The starting design is an 87-residue minibinder that lays its strands against a Peptidase S24/S26A/S26B/S26C domain-containing protein from Burkholderia multivorans. Every structure and every verdict on binding here comes from computation rather than measurement.

Target sequence: MTDRYQYVLMPAREMAPRVKEGEAVVFDTQDTPHPQDDVLVELENGNFLIRSLVSMTDSAYRLRQYSPAAVTTLARDRVKAIYPIVGRIRPDLMRQEGHTDA

Starting binder: MKIRKFGKKQVSVFVDEKGKKLVLRIARRLFPKLKFEFSDKRFNADMFSVPGKVMVLVVREGNDYNIIVLFATEKDFERFVKLLEKH

Modelled complex:
């Protein structure tokens, strides 16, 4: 039941402001991403990346980050799996203090 | 208990209520200042942290939990996983 959707916490700032450090992302392990999706990329070395998928070919993915802005090419043989991100869990900073000027 | 690693600084632990208590006890032993930050009702999730050191997301899935722990250092990740695997 719990195997389809998985969660990671964003460990770094390279997707800011789109995905902020410390936000949780929800990814779908049973779906294939399309260009313009945000993606969780599981690397063969056991590490992972969170990026926006620009495009893909038979041999590579083109992946975008935002801080600093960059597009890089990642060979498919470096990728164990790639999944679409389908949700985010964010703190509501205005509610943390319990005060809002309405 | 099922353990899934994401790199060398993040782990996901799938447990029941008893396992959740164990995981949180280990986390508080290593990080005594661990504090509740917020809940998200859409995902039945609670977030705990020690800023700059550790984040713990507790997701309730029926009668079970998926607990995601992100560490600032590989050393703390390894300590946590070692303690978890002893139980």
């Amino acid at each position: 039941m719990t195997d389809r959707y998985q969660y990671v916490l964003m460990p770094a700032r390279e997707m800011a402001p789109r995905v902020k450090e410390g936000e949780a992302v929800v990814f779908d392990t049973q779906d294939t991403p399309h260009p313009q999706d945000d993606v969780l990329v599981e690397l063969e070395n056991g590490n992972f990346l969170i990026r926006s998928l620009v495009s893909m070919t038979d041999s590579a993915y083109r992946l975008r980050q935002y801080s600093p802005a960059a597009v890089t090419t990642l060979a498919r043989d470096r990728v164990k799996a790639i999944y679409p991100i389908v949700g985010r869990i964010r703190p509501d900073l205005m509610r943390q203090e319990g005060h809002t000027d309405a | 208990m099922k353990i899934r690693k994401f790199g060398k600084k993040q782990v996901s632990v799938f447990v029941d209520e008893k396992g959740k208590k164990l995981v949180l006890r280990i986390a508080r032993r290593l990080f005594p200042k661990l504090k509740f930050e917020f809940s998200d009702k859409r995902f039945n999730a609670d977030m705990f942290s020690v800023p700059g050191k550790v984040m713990v997301l507790v997701v309730r899935e029926g009668n079970d939990y998926n607990i995601i722990v992100l560490f600032a250092t590989e050393k703390d990740f390894e300590r946590f996983v070692k303690l978890l695997e002893k139980h």

The binder's F6, Q10, V59, I68 and L70 cover the target's stretch from Y7 to P11, while its F38, D40 and F43 gather around target I89. Binder R4 adds a salt bridge to target E42. Each round makes a substitution in the current lead, the best binder so far.

Is it true that L57→V weakens predicted binding? Yes, severely. Binder L57, on strand 5, only grazes target A24 and I89, yet with valine no reliable bound arrangement emerges. A shorter side chain may fall short of that nonpolar patch, though such light contacts hardly explain so large a loss. The starting design remains the lead.

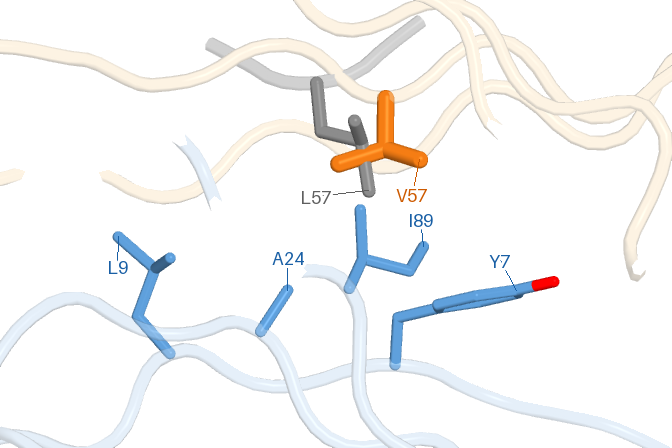
L57→V, with the old side chain in gray, the new one in orange, and target Y7, L9, A24 and I89 in blue. In every panel, a dashed line is a polar contact in that particular model; the text counts only contacts that most of the models share.

Does L70→K reduce the binder's predicted affinity? No, it raises it, and the substitution is kept. On strand 6, lysine rests against target L9 and P11 as leucine does, probably because its long carbon chain supplies nonpolar surface while its charged tip reaches water. Elsewhere, binder K2 gains a salt bridge to target D3, and binder L57 settles against target I89.

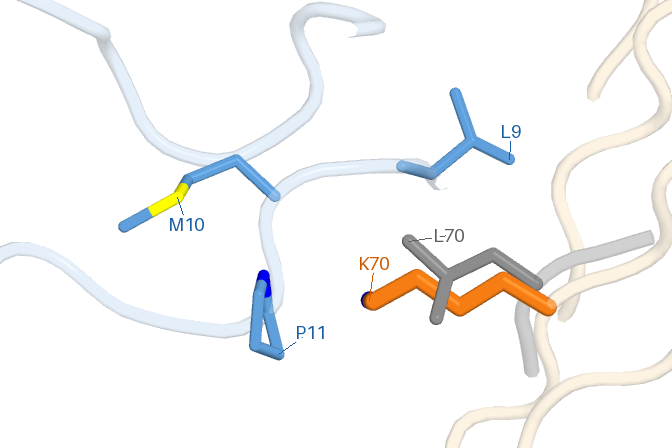
L70→K beside target L9, M10 and P11.

Is the E61→K variant a stronger binder than the current lead? No, it is predicted to be far weaker and is set aside. The glutamate on strand 5 brushes target T2, Y5 and Y7. With the charge reversed, the binder cannot be placed with confidence, a result these faint contacts do not explain.

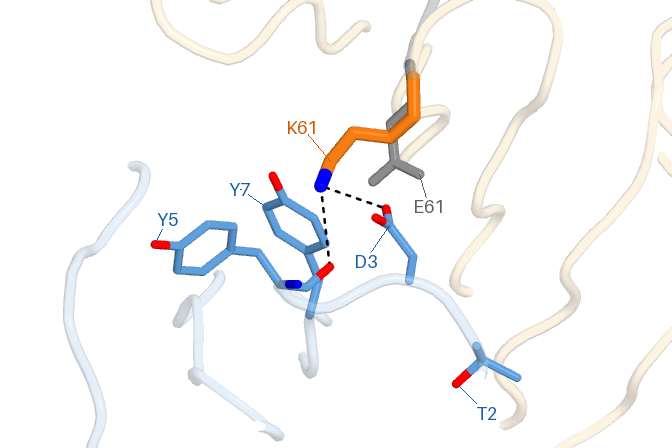
E61→K with target T2, D3, Y5 and Y7.

Can you make N66→E without worrying about losing binding? No, binding is expected to drop sharply, so N66 stays. This strand 6 asparagine skims target Y5, Q6 and Y7, and the glutamate variant yields no dependable complex. A longer, charged side chain may be hard to accommodate there, but that is a guess.

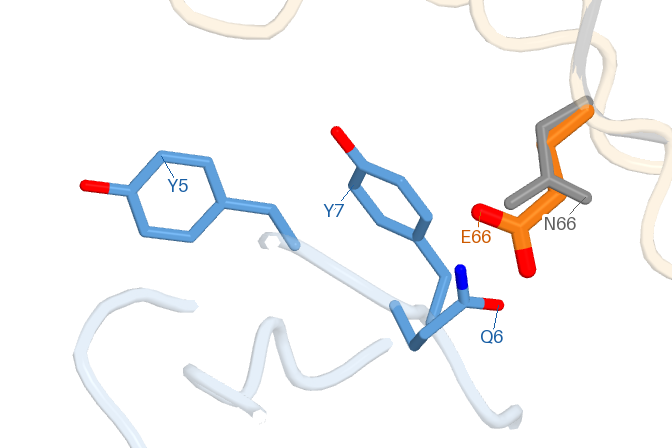
N66→E laid onto the earlier design's pose, near target Y5, Q6 and Y7.

What does F38→V do to binding? It greatly impairs it in the prediction, and the lead stands. On strand 3, the phenylalanine ring spans target I89, R90 and P91, whereas valine reaches only P91. Binder M47 also loses touch with target L9. Valine seems too small to cover this target loop.

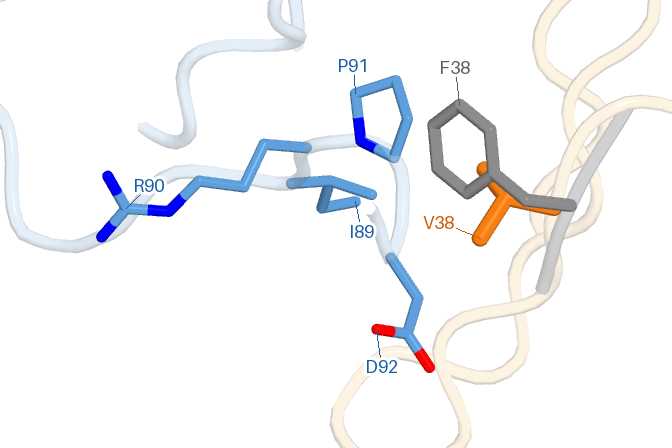
F38→V against target I89, R90, P91 and D92.

Which direction does predicted binding move with M55→R? Upward, and R55 joins K70 in the lead. Arginine preserves this strand 5 position's packing against target L9 and G22, and binder K70 gains contact with target M10. Like methionine, arginine is long and flexible, which may let it keep the fit while offering a polar tip.

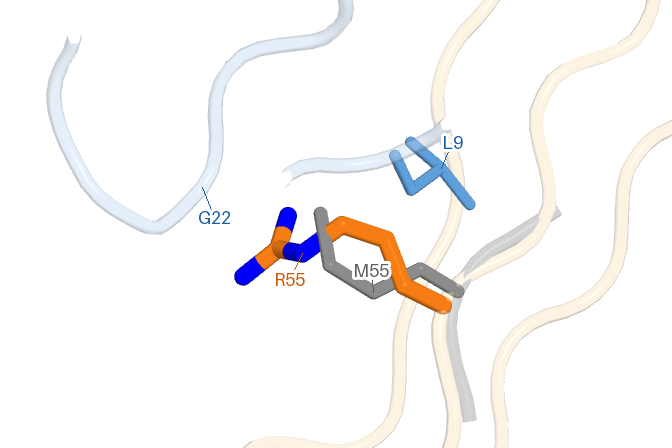
M55→R next to target L9 and G22.

Is it true that with Q10→G the binder falls behind the current lead? Yes, its predicted binding is much poorer, so Q10 remains. From strand 2, glutamine lies against target V8 and L9 and hydrogen-bonds to the L9 backbone. Glycine has no side chain for either job, which probably explains why no convincing complex appears.

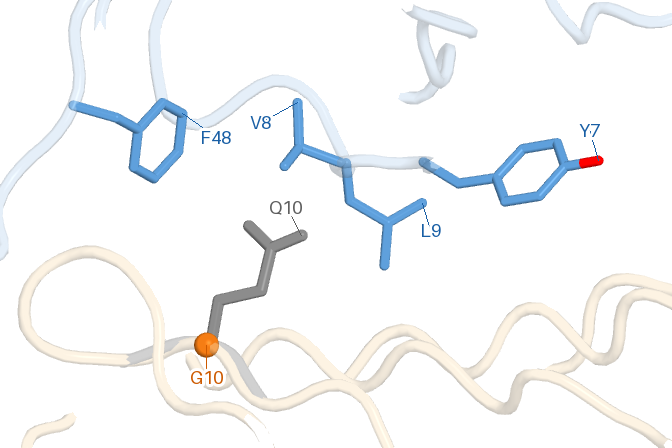
Q10→G laid onto the earlier design's pose, with target Y7, V8, L9 and F48.

Does F43→L reduce affinity for the target? Yes, computed affinity falls steeply, and the substitution is dropped. F43 reaches from a binder loop onto target V26 and I89, and with leucine the binder's placement becomes uncertain. Both side chains are hydrophobic, so the ring's size or flat shape is probably what matters.

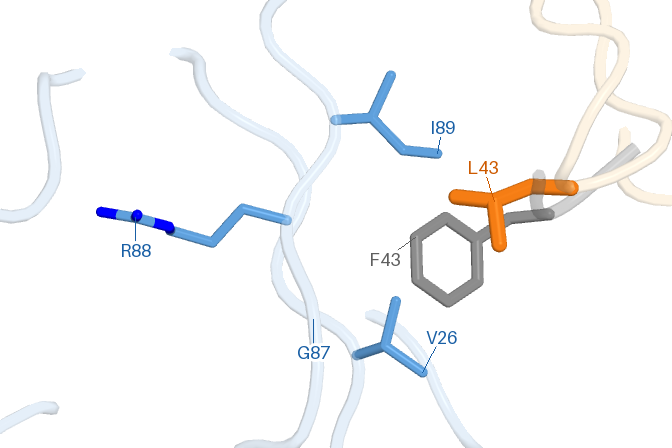
F43→L near target V26, G87, R88 and I89.

Does F38→I make a stronger binder than the current lead? No, a far weaker one by prediction, so F38 stays. Isoleucine meets target D92 instead of I89, R90 and P91, and binder E37 and M47 now touch target P91. Binder K2, M47 and K70 lose their respective contacts with target D3, L9 and M10, suggesting that the interface shifts without the ring.

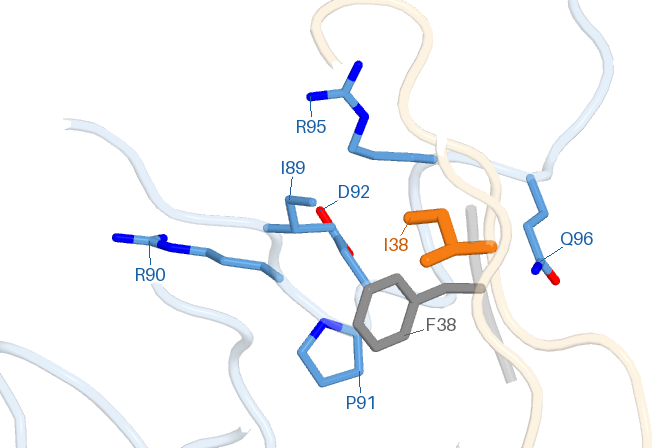
F38→I with target I89 through D92, R95 and Q96.

Could you order Q10→V without fear of losing binding? No, a large drop is predicted, and the lead is unchanged. Valine suits strands and could in principle touch target V8 and L9, but the variant finds no trustworthy placement. Like glycine, it lacks the amide that bonds to the target's L9 backbone, which points to glutamine's reach and polar end as the useful features.

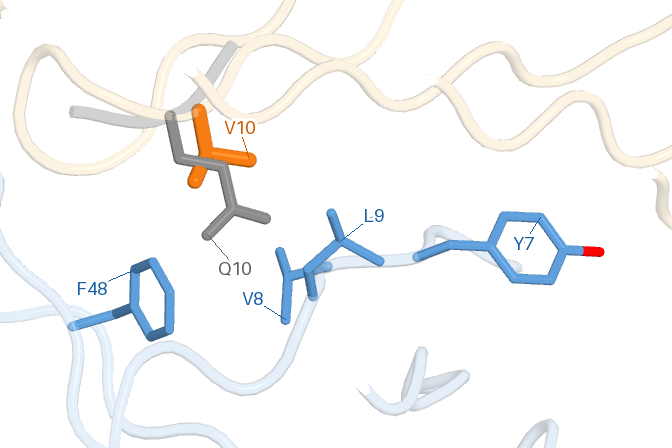
Q10→V beside target Y7, V8, L9 and F48.

What does E61→K do to binding in the current lead? It enhances predicted binding and is carried forward. Where glutamate only grazes target Y5 and Y7, lysine forms a salt bridge with target D3, hydrogen-bonds to the Y5 backbone and lies against Y7. New hydrogen bonds also link binder R4 to target Q6, binder S39 to target D92 through their backbones, and binder R55 to the backbone of target G22. In exchange, binder K2, F14 and M47 give up target D3, Q6 and L9, respectively.

The same substitution fares badly in the earlier round, and the two backgrounds differ only by M55→R. Its benefit therefore appears to depend on R55, although the contacts do not show why.

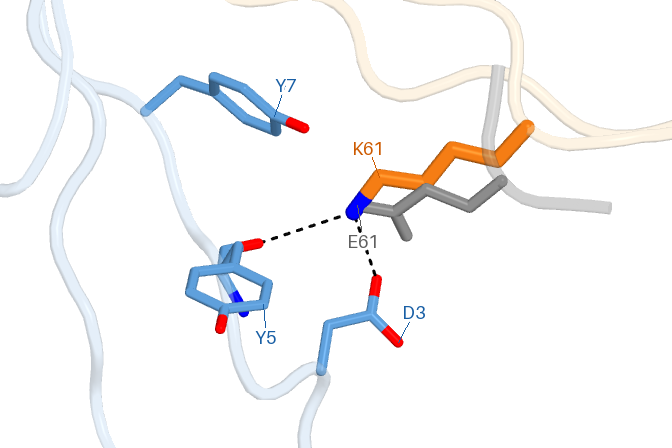
E61→K with target D3, Y5 and Y7.

Which way does binding move with L57→F? Far downward in the prediction, so L57 is retained. In the current lead, leucine nestles against target L9 and I89, while phenylalanine leaves no well-defined complex. Since the smaller valine also does poorly, this spot seems to need a particular size and shape.

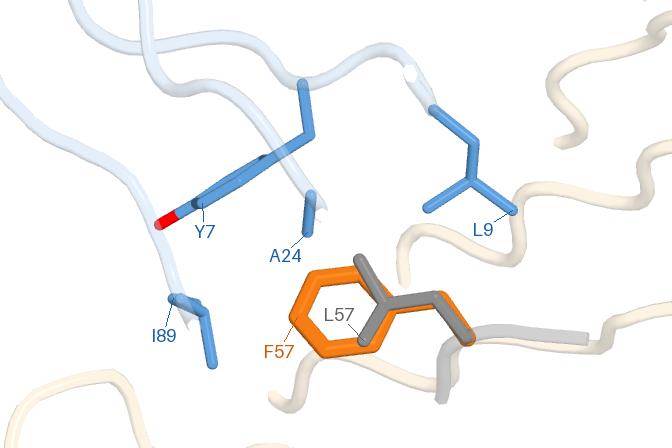
L57→F among target Y7, L9, A24 and I89.

Is it true that with F6→V the binder no longer matches the current lead? Yes, it is predicted to bind far less well and is discarded. On strand 1, phenylalanine touches target V8 and F48, but valine keeps only F48. Binder S39, D40 and A45 also lose contacts with target D92, R90 and I89, so the ring may help seat the whole binder.

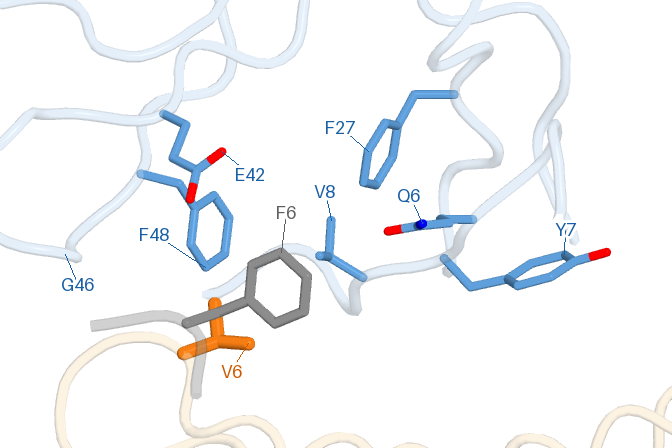
F6→V with nearby target residues including V8, F27 and F48.

Does R4→H lower the binder's affinity? Yes, the predicted loss is large, and R4 stays. This strand 1 arginine pairs with target E42 and hydrogen-bonds to target Q6. Histidine, shorter and mostly uncharged, merely brushes target M1, apparently lacking the reach and charge required. Binder S39, D40 and A45 again lose contacts along the target's I89 to D92 loop.

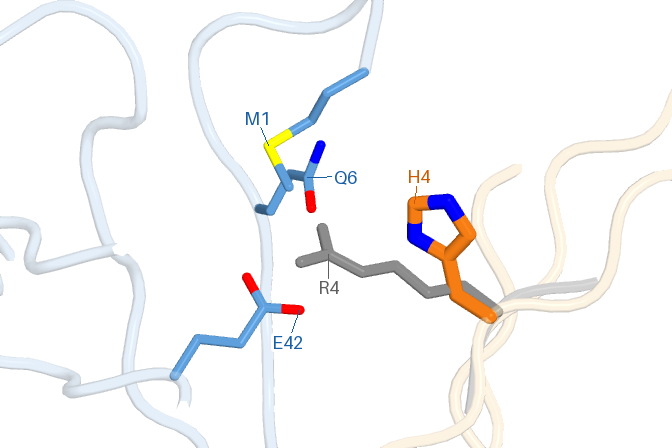
R4→H near target M1, Q6 and E42.

Is the K61→M variant stronger than the current lead? No, its modelled binding is much weaker, so lysine remains. Methionine touches target T2 in place of lysine's contacts with D3, Y5 and Y7, and binder S39, D40 and R55 lose hydrogen bonds to the target. As methionine is similarly long and flexible, the charged amino group is probably what is missed.

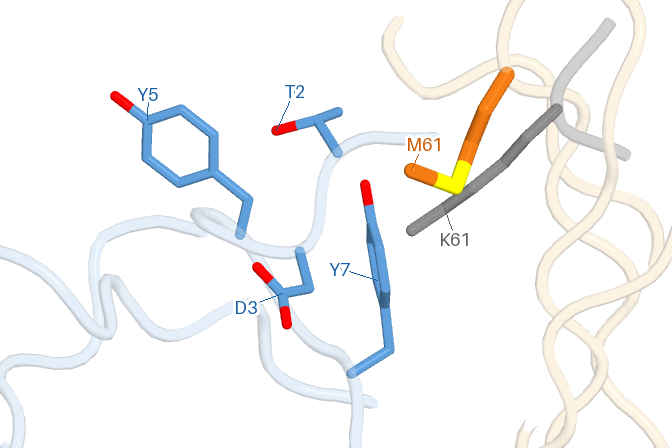
K61→M beside target T2, D3, Y5 and Y7.

Can you put F43→L into the current lead without risking binding? No, binding is expected to fall heavily, and F43 is kept. With the ring gone from target V26 and I89, the binder once more has no reliable placement. The substitution gained at position 61 evidently does not compensate.

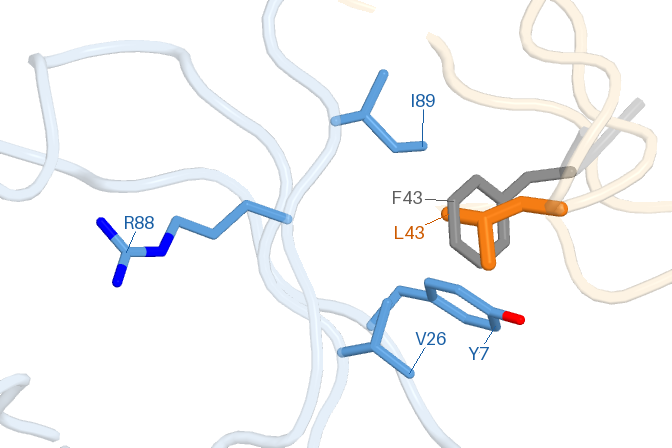
F43→L with target Y7, V26, R88 and I89.

How does F38→L affect binding? It badly impairs predicted binding, leaving the lead as it is. Of the ring's partners, target I89, R90 and P91, leucine retains only P91. Binder R55 picks up target L9, but binder S39, D40 and A45 lose contacts with the target loop, which a branched side chain seems to cover less well than a flat ring.

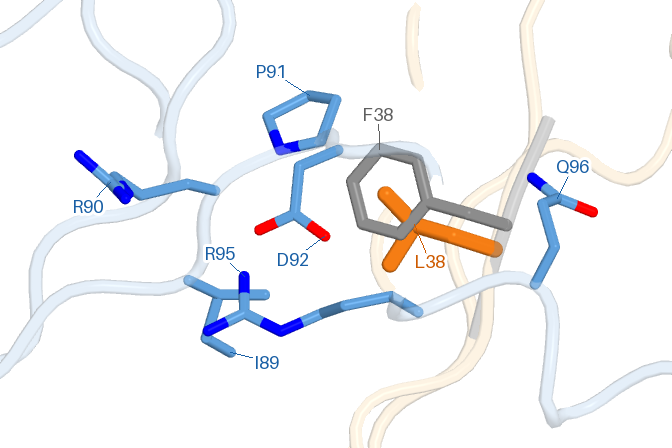
F38→L against target I89 through D92, R95 and Q96.

In which direction does R4→N take binding? Steeply downward, as computed, and it is not adopted. Asparagine makes no lasting target contact, giving up arginine's links to target Q6 and E42. Binder S39 and D40 lose their hydrogen bonds, and binder M47 replaces L57 against target L9. As with histidine, polarity alone seems no substitute for length and positive charge.

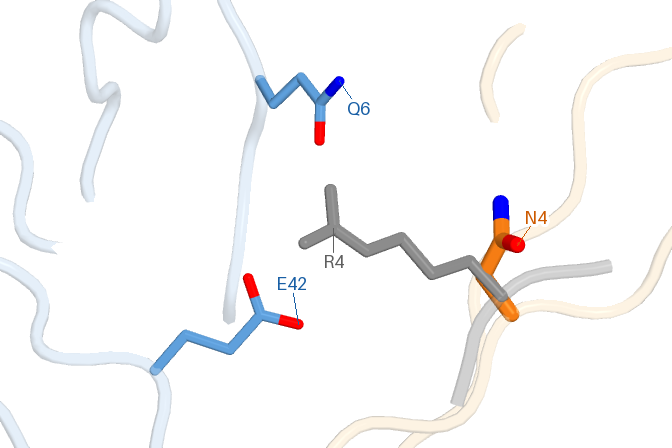
R4→N next to target Q6 and E42.

Is it true that F38→I, made in the current lead, weakens binding? Yes, greatly by prediction, so the lead holds. Isoleucine only skims target R90, where phenylalanine covers I89 through P91. Binder E37 and M47 move onto target P91, while binder S39, D40 and A45 lose contacts with that loop, again suggesting that the ring keeps this region seated.

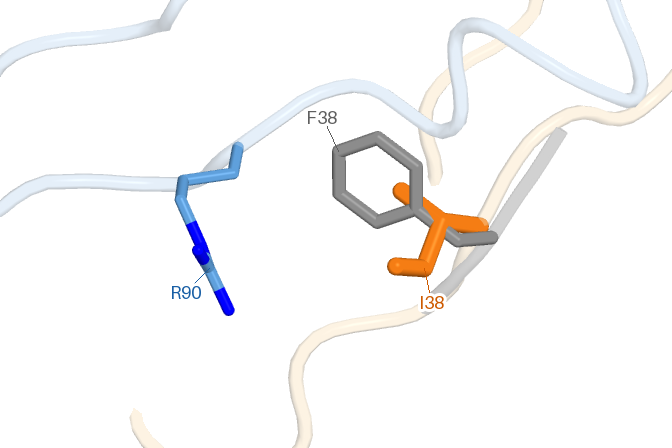
F38→I near target R90, with the old binder laid onto the new pose.

The best design overall carries M55→R/E61→K/L70→K. It is predicted to bind far better than the start, and its interface is modelled with confidence.

Final binder: MKIRKFGKKQVSVFVDEKGKKLVLRIARRLFPKLKFEFSDKRFNADMFSVPGKVRVLVVRKGNDYNIIVKFATEKDFERFVKLLEKH

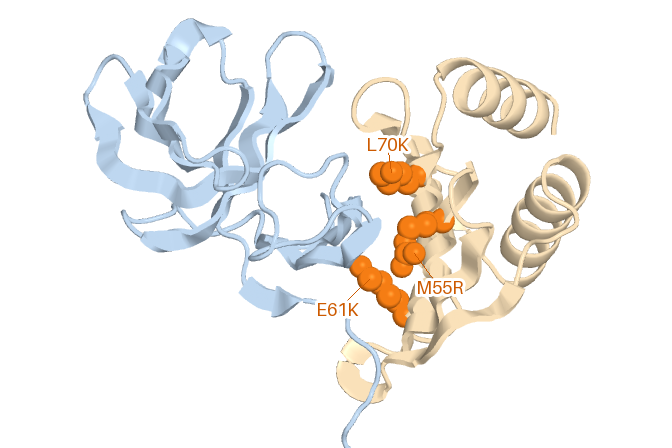
The whole final complex, with the target in pale blue, the binder in pale orange and the side chains that differ from the start as orange spheres.

Against this target, the predictions favor aromatic rings on the nonpolar patches: binder F6 on target V8 and F48, binder F43 on target V26 and I89, and binder F38 across target I89 to P91. They also favor a leucine at binder position 57, fitted against target L9 and I89, and a glutamine at position 10 to reach the backbone of target L9.

Around these, they favor long, positively charged side chains. In the final model, binder R4 pairs with target E42, binder K61 with target D3 and binder K70 with target E21, while binder R55 hydrogen-bonds to the backbone of target G22. K61 is favored only in the company of R55, so the two are best carried together.

The predictions argue against trading the rings for branched aliphatic side chains, shrinking or enlarging binder L57, removing the amide of binder Q10, putting neutral residues in place of binder R4 or K61, or introducing glutamate at binder position 66.